# Minibinder variants against a MarR family regulator

The target is a MarR family transcriptional regulator from Bacilli.

Target sequence: MNPVIHEIFQKTRLLSKELNHALKEHDLFASQWTVLYCVYQHGEMTLTDIWKYLNVEAPTITRTVKRLEELGWLKTYAGKDRREKMVRLSAEAEARLPNIKDSIEQFEKKAMDHLNADEQSLLMELLTKLSIEGR

Starting binder: GPASRRAVKRALDMAENVVQFNGQNEDEFRALKRYFDEHADEFDDDERAAVAHFEPVLAALGGSRREFNSAMDDFHDAVLSL

Here is the predicted structure of the unmutated complex.
Amino acid sequence: MNPVIHEIFQKTRLLSKELNHALKEHDLFASQWTVLYCVYQHGEMTLTDIWKYLNVEAPTITRTVKRLEELGWLKTYAGKDRREKMVRLSAEAEARLPNIKDSIEQFEKKAMDHLNADEQSLLMELLTKLSIEGR
Amino acid sequence: GPASRRAVKRALDMAENVVQFNGQNEDEFRALKRYFDEHADEFDDDERAAVAHFEPVLAALGGSRREFNSAMDDFHDAVLSL
């Protein structure tokens, strides 16, 4: 395996474990936060928009959204095309997100502390260049 | 009761987190099976019935993604119905 690709997988595993730890006080798993933050950043989204954006299989996103709706974080309703489900944050979720973001930012700062601003910008640029068929 | 119901739903959340970040990691899913077995006496009949849907998930490990996702859908729906 290419050493850079191997290291990306290893860091992803490490960061997801640390993210789960940071989310523990909010009773969320990293898988759930990933969906919530996606919807927060983009506003209302279809289920299709979410699983395409996150590169996660549609059944997994569908189950996670159903669970987050049961927990009161998300609201769903039929879109203009009645076959599509629209997803938005609940009012309760919008009120709670700032505290969760603060917990995540503390983790993110620690994770990125070894990189200066130029290195972080370069890392983002290099990761963006990594693609398969323009993805 | 309420505590055991919350515990079963949190176990579902753990399984979904494994799916998203670790794929079909056999060790993590078998650890969850042990948790269910060790706490079975704490569950009521409806909870045990929902947890029983985890057996097809285990059986689908290493099988097709379609079979695995179908089993996960059934488990997820059973737990959310509690």

All structures and outcomes here are computed predictions about the interface, not measurements.

## Variant 1

The replacements are N to M at position 69 and D to Q at position 77. In the starting template, binder N69 hydrogen-bonds to target E57 and rests against P59, while binder D77 forms a salt bridge with target K66.

Modelled with the target, this variant appears to be a far weaker binder. It has no reliable placement, possibly because two polar links from helix 4 are removed together.

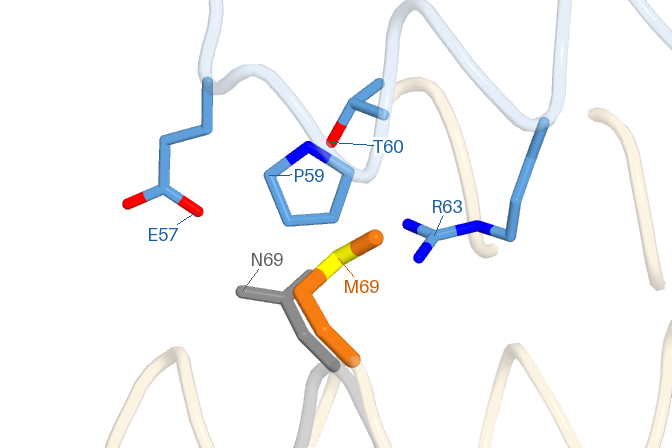
N to M at position 69, overlaid on the template's pose, with the old side chain gray, the new one orange and target E57, P59, T60 and R63 blue. Here and below, any dashes link polar atoms that lie close in one sampled model; only those that persist from model to model count as bonds in the text.

## Variant 2

This variant has K to I at position 9 and N to L at position 22. Binder K9 pairs with target E70 and lies against the like-charged R67. Binder N22 grazes target R13.

Following these replacements, the predicted complex is less stable. L22 packs against target R13, but I9 hardly reaches R67. The E70 salt bridge goes, as does one between binder R10 and target D27, and these losses may outweigh the added packing.

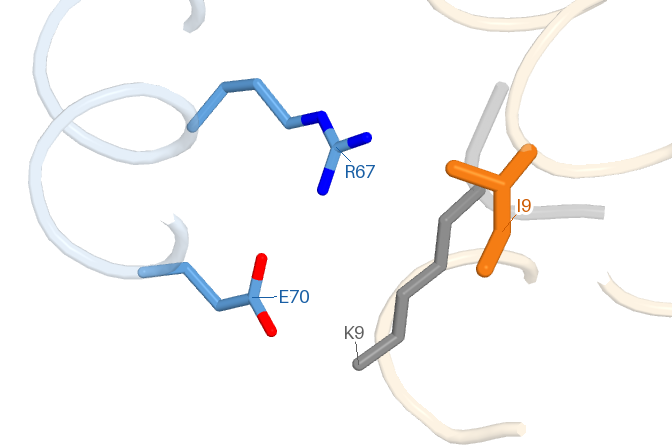
K to I at position 9, beside target R67 and E70.

## Variant 3

L to V at position 32 accompanies L to M at position 80. Binder L32, in helix 2, has no persistent target contact, and L80 touches target K66.

When the pair is modelled, the complex is stabilized, and this becomes the template. M80 lies against target R67 and E70, where its flexible chain may fit better, though V32 could also contribute. Binder Q20 gains a hydrogen bond to the target S31 backbone and binder R10 meets target F29, while binder R10 and D77 lose their salt bridges.

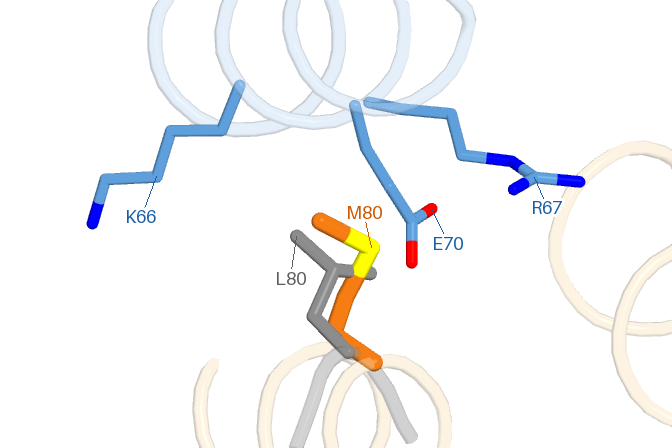
L to M at position 80, with target K66, R67 and E70.

## Variant 4

The replacements are M to L at position 14, N to I at position 69 and H to Q at position 76. The old residues contact target F29, E57 and P59, and R63 and K66, respectively.

The complex shows greatly impaired predicted binding. L14 keeps target F29 and Q76 bonds to the R63 backbone, but Q76 leaves K66 and nonpolar I69 cannot bond to E57. Binder K9 also loses target E70. A restored salt bridge from binder D77 apparently cannot compensate.

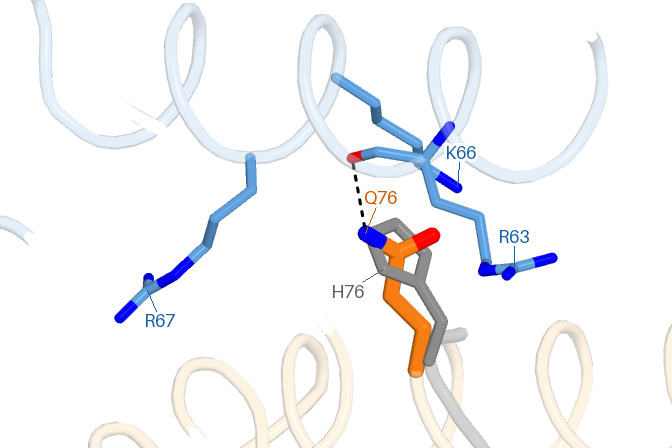
H to Q at position 76, with target R63, K66 and R67.

## Variant 5

Consider K to H at position 9 and M to L at position 72. Binder K9 sits against target R67 and pairs with E70, and binder M72 leans on target R63.

Predicted affinity rises, making this the template. H9 and L72 keep the packing on those arginines, and binder N69 gains a hydrogen bond to target R63. Mostly neutral histidine gives up the salt bridge but may ease repulsion from R67, although neither replacement is tested alone.

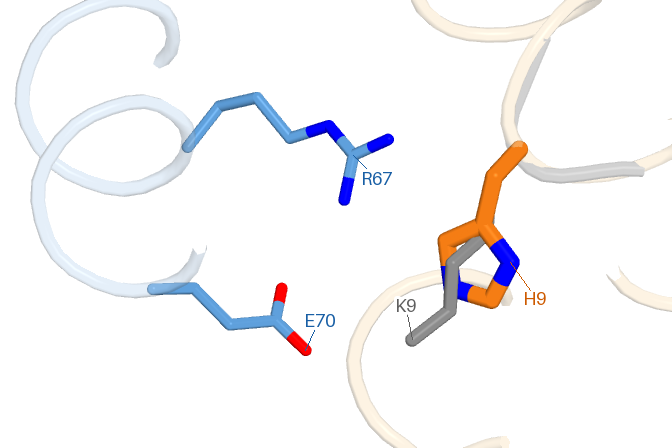
K to H at position 9, beside target R67 and E70.

## Variant 6

R to F at position 65 joins L to F at position 72. Binder R65 forms a salt bridge with target E57, and L72 touches target R63.

This binder is predicted to fall far short of the template, and its position on the target is uncertain. Phenylalanine cannot supply the charge that suits E57, and the ring at position 72 may crowd R63.

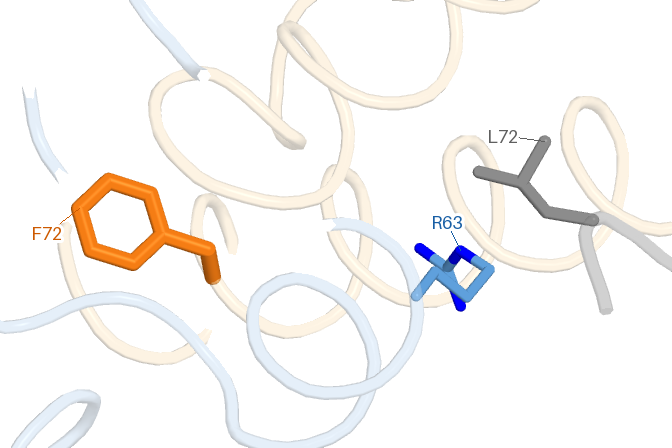
L to F at position 72, overlaid on the template's pose beside target R63.

## Variant 7

The replacements are V to I at position 18 and L to M at position 72. Binder V18 makes no lasting target contact, while L72 rests on target R63.

In the modelled complex, the variant seems to bind about as well as the template, which is kept. I18 stays off the interface and M72 still covers R63, suggesting that either aliphatic side chain suits the arginine's hydrocarbon stem.

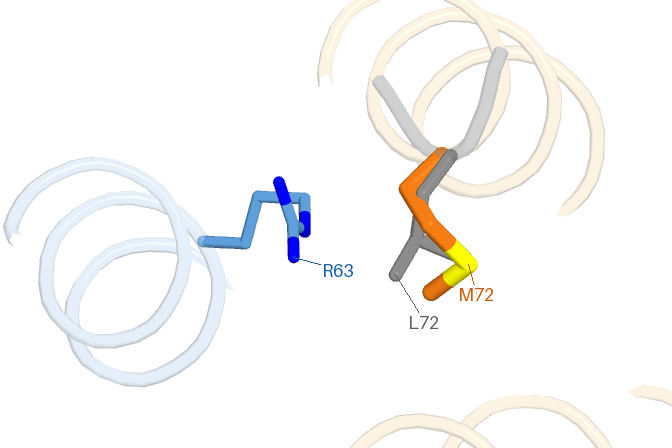
L to M at position 72, beside target R63.

## Variant 8

This variant combines M to V at position 14, V to Q at position 19 and R to H at position 65. Binder M14 and V19 pack against target F29 and T60, respectively, and binder R65 pairs with target E57.

After these changes, the computed complex is far less stable, with no dependable arrangement. Shorter reach toward F29, altered packing at T60 and loss of the positive charge could all contribute.

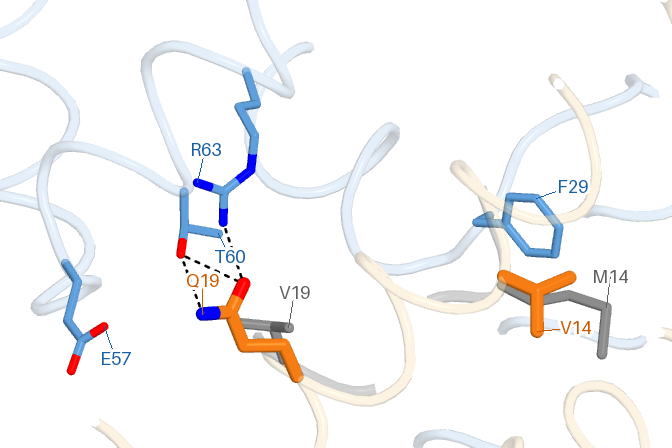
V to Q at position 19 and M to V at position 14, with target F29, E57, T60 and R63.

## Variant 9

D to Q at position 73 comes with M to H at position 80. Binder D73 forms a salt bridge with target R63, and M80 lies across target K66, R67 and E70.

On modelling, the complex is strongly destabilized, and its contacts cannot be assigned. Neutral glutamine cannot balance the charge of R63, and histidine may fit less readily than flexible methionine.

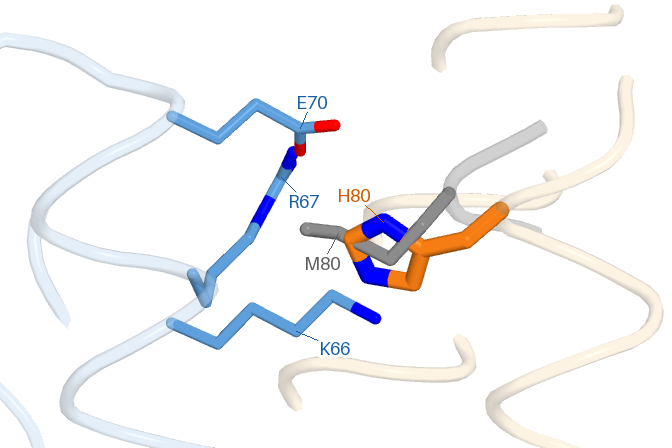
M to H at position 80, with target K66, R67 and E70.

## Variant 10

The replacements are M to Y at position 14, E to W at position 16 and M to R at position 80. Binder M14 touches target F29, E16 pairs with target R63, and M80 spans target K66, R67 and E70.

Predicted binding is severely impaired. Y14 and W16 keep their packing partners, but position 16 loses its salt bridge and binder D13 its hydrogen bond to target Q32. R80 pairs with E70 while bringing positive charge near K66, which may offset that gain.

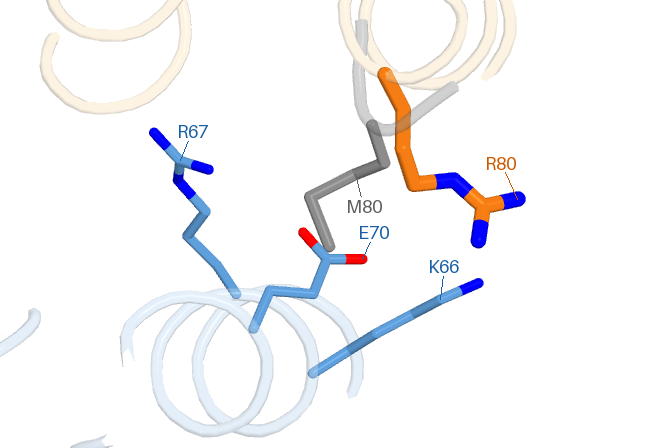
M to R at position 80, with target K66, R67 and E70.

## Variant 11

Consider D to Y at position 13 and N to Y at position 17. Both old residues touch target F29. D13 also hydrogen-bonds to target Q32 and pairs with R67, while N17 bonds to the backbone and side chain of target S31.

Expected affinity drops far below the template's, and no clear binding geometry emerges. Two bulky rings probably cannot reproduce this close polar network.

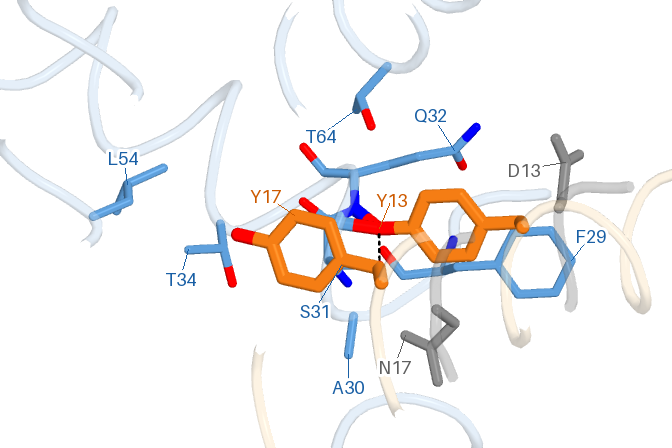
N to Y at position 17 and D to Y at position 13, near target F29, A30, S31 and Q32.

## Variant 12

This variant has N to S at positions 17 and 69. Binder N17 hydrogen-bonds to target S31, and binder N69 to target E57 and R63.

It is predicted to underperform the template by a wide margin. Binder S17 only brushes target N20, F29 and S31, and S69 skims target P59 and R63. Serine is polar but seems too short to make the same bonds.

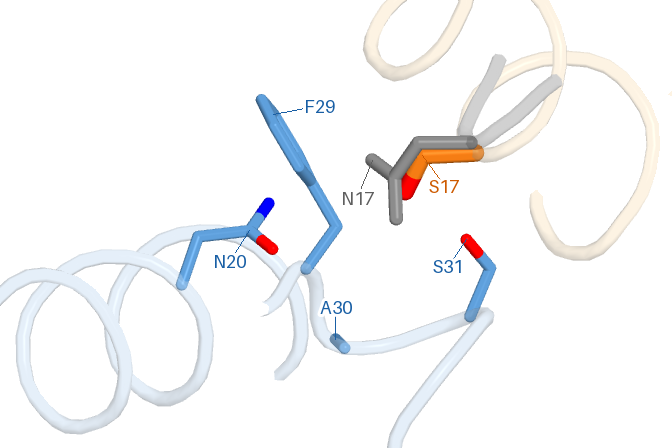
N to S at position 17, with target N20, F29, A30 and S31.

## Variant 13

The replacements are R to L at position 10, D to E at position 73 and M to W at position 80. Binder R10 touches target F29 near the like-charged K24, D73 pairs with target R63, and M80 contacts target K66, R67 and E70.

The modelled variant looks like a much weaker binder and cannot be placed reliably. Glutamate preserves the charge, so its extra length, tryptophan's bulk or the loss of R10 may be responsible.

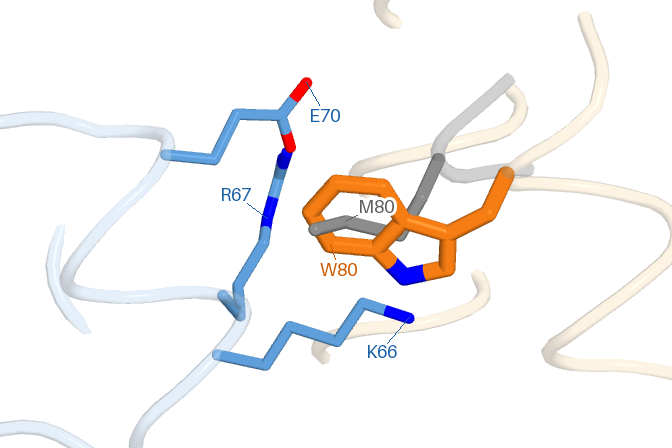
M to W at position 80, with target K66, R67 and E70.

## Variant 14

D to K at position 13 accompanies Q to H at position 20. Binder D13 engages target F29, Q32 and R67. Binder Q20 bonds to the target S31 backbone and touches V56.

With these replacements, the predicted complex is much less stable and its geometry unresolved. Lysine probably turns attraction to R67 into repulsion, and histidine may miss the backbone bond.

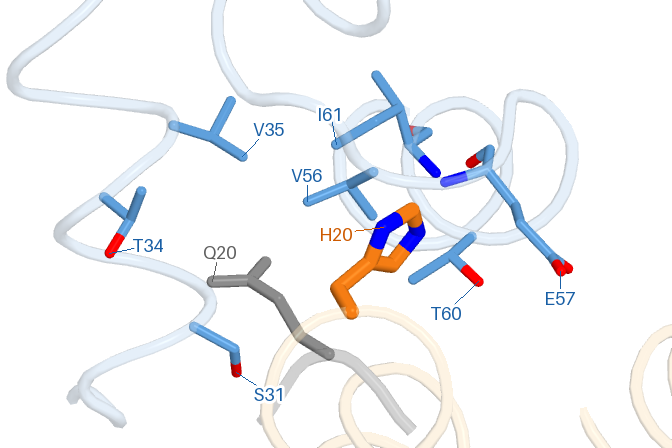
Q to H at position 20, overlaid on the template's pose near target S31, T34, V35 and V56.

## Variant 15

This variant combines F to L at position 36, L to M at position 72 and D to R at position 74. Of the old residues, only L72 consistently touches the target, at R63.

When these are modelled, the complex is stabilized, and all three pass into the template. M72 keeps the R63 contact, L36 and R74 make no regular target contacts, and binder R10 no longer sits near target K24. The contacts do not clearly explain the gain.

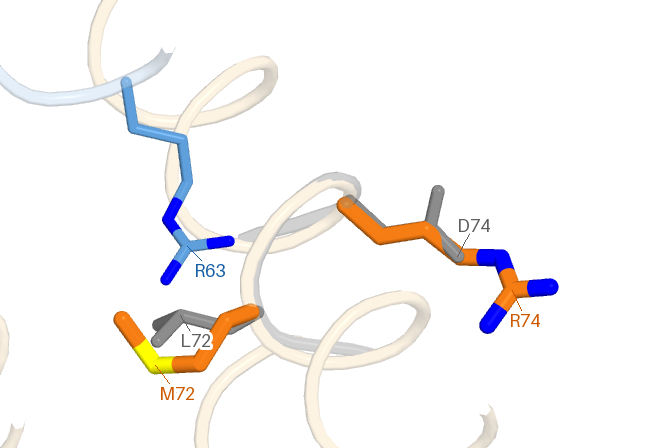
L to M at position 72 and D to R at position 74, with target R63.

## Variant 16

The replacements are H to K at position 9 and H to F at position 76. Binder H9 touches target R67. H76 packs against target R63 and K66 and bonds to the R63 backbone.

Predicted binding is essentially unchanged, so the template stays. F76 keeps the packing without the bond, and K9 regains target E70 beside the like-charged R67. That salt bridge may balance the lost hydrogen bonds, which include binder Q20 to target T34 and binder N69 to target R63.

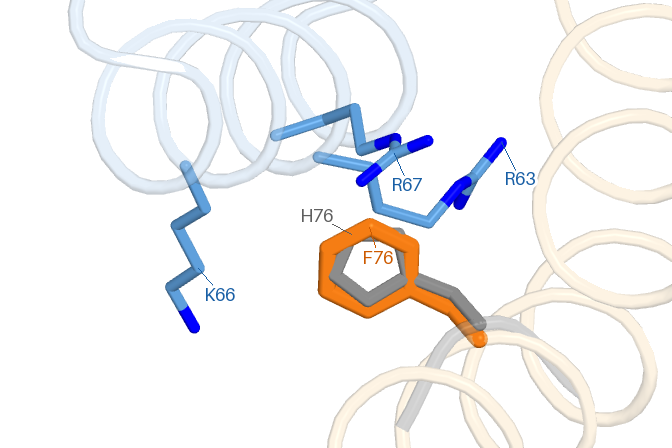
H to F at position 76, with target R63, K66 and R67.

## Variant 17

Consider Q to Y at position 20, N to Y at position 69 and M to Q at position 80. Binder Q20 hydrogen-bonds to target S31 and T34, N69 bonds to target E57 and R63, and M80 rests on target R67 and E70.

Computed affinity falls sharply. Y20 packs against target S31, T34, V56 and T60, and Y69 against target E57 and P59, but neither keeps its hydrogen bonds. Q80 retains only target E70. Ring packing appears a poor substitute for these interactions.

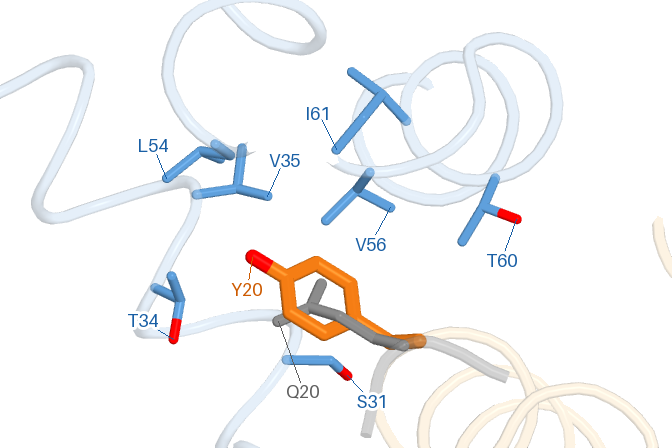
Q to Y at position 20, near target S31, T34, V56 and T60.

## Variant 18

This variant has N to D at position 17, F to S at position 21 and M to N at position 80. Binder N17 bonds to target S31, F21 covers target S16, A30 and S31, and M80 meets target R67 and E70.

It is predicted to trail far behind the template, with no trustworthy placement. Aspartate lacks asparagine's hydrogen-bond donor, and the smaller residues at 21 and 80 probably sacrifice packing.

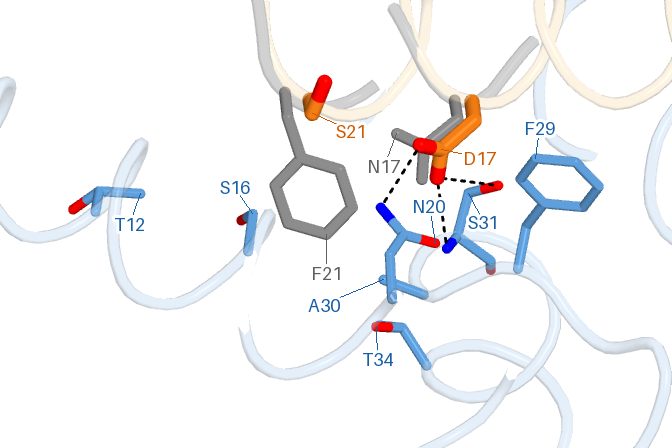
N to D at position 17 and F to S at position 21, near target S16, F29, A30 and S31.

## Variant 19

H to R at position 9 joins H to F at position 76. Binder H9 lies on target R67, while H76 touches target K66 and R63, bonding to the latter's backbone.

Modelled with the target, the variant seems about equal as a binder, and the template is retained. R9 pairs with target E70 despite the nearby R67. F76 preserves the packing, but binder positions 69 and 76 lose their hydrogen bonds to R63. As in variant 16, gains and losses may cancel.

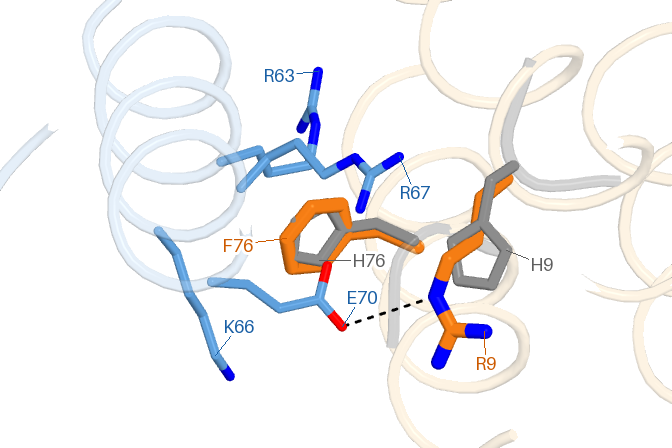
H to F at position 76 and H to R at position 9, with target R63, K66, R67 and E70.

## What the predictions favor

Variant 15 is the best design, with far better predicted binding than the start. It carries K to H at position 9, L to V at 32, F to L at 36, D to R at 74 and L to M at 80.

Final binder: GPASRRAVHRALDMAENVVQFNGQNEDEFRAVKRYLDEHADEFDDDERAAVAHFEPVLAALGGSRREFNSAMDRFHDAVMSL

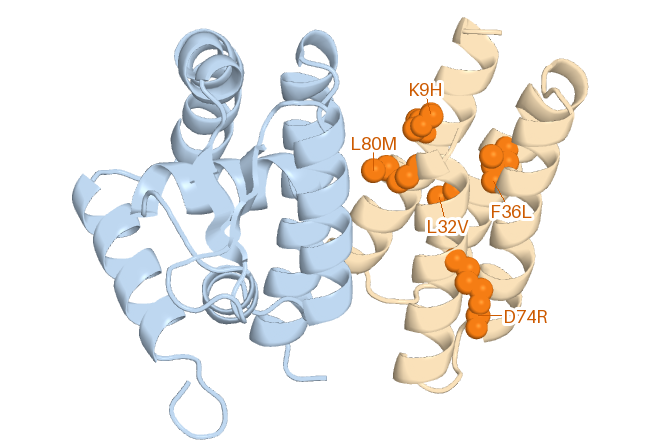
The final complex, with the target pale blue, the binder pale orange and side chains that differ from the start as orange spheres.

Binder helices 1 and 4 carry the interface. Because replacements come in groups, the preferences at single positions are inferences.

On helix 1, the predictions favor an acid at 13 for target Q32 and R67, and amides at 17 and 20 for hydrogen bonds around target S31. Nonpolar binder M14, V19 and F21 add packing against target F29, T60 and A30, respectively.

Target R63 is best served by acids at binder positions 16 and 73, with methionine or leucine at 72. Elsewhere on helix 4, the models favor arginine at 65 and asparagine at 69 for target E57, and flexible methionine at 80 for target R67 and E70. Histidines at 9 and 76 do about as well as lysine or arginine at 9 combined with phenylalanine at 76.

The predictions disfavor combinations that remove the charges at 13, 16, 65 or 73, trade the amides at 17, 20 or 69 for side chains of different reach or bonding ability, or put polar or bulky residues at 80.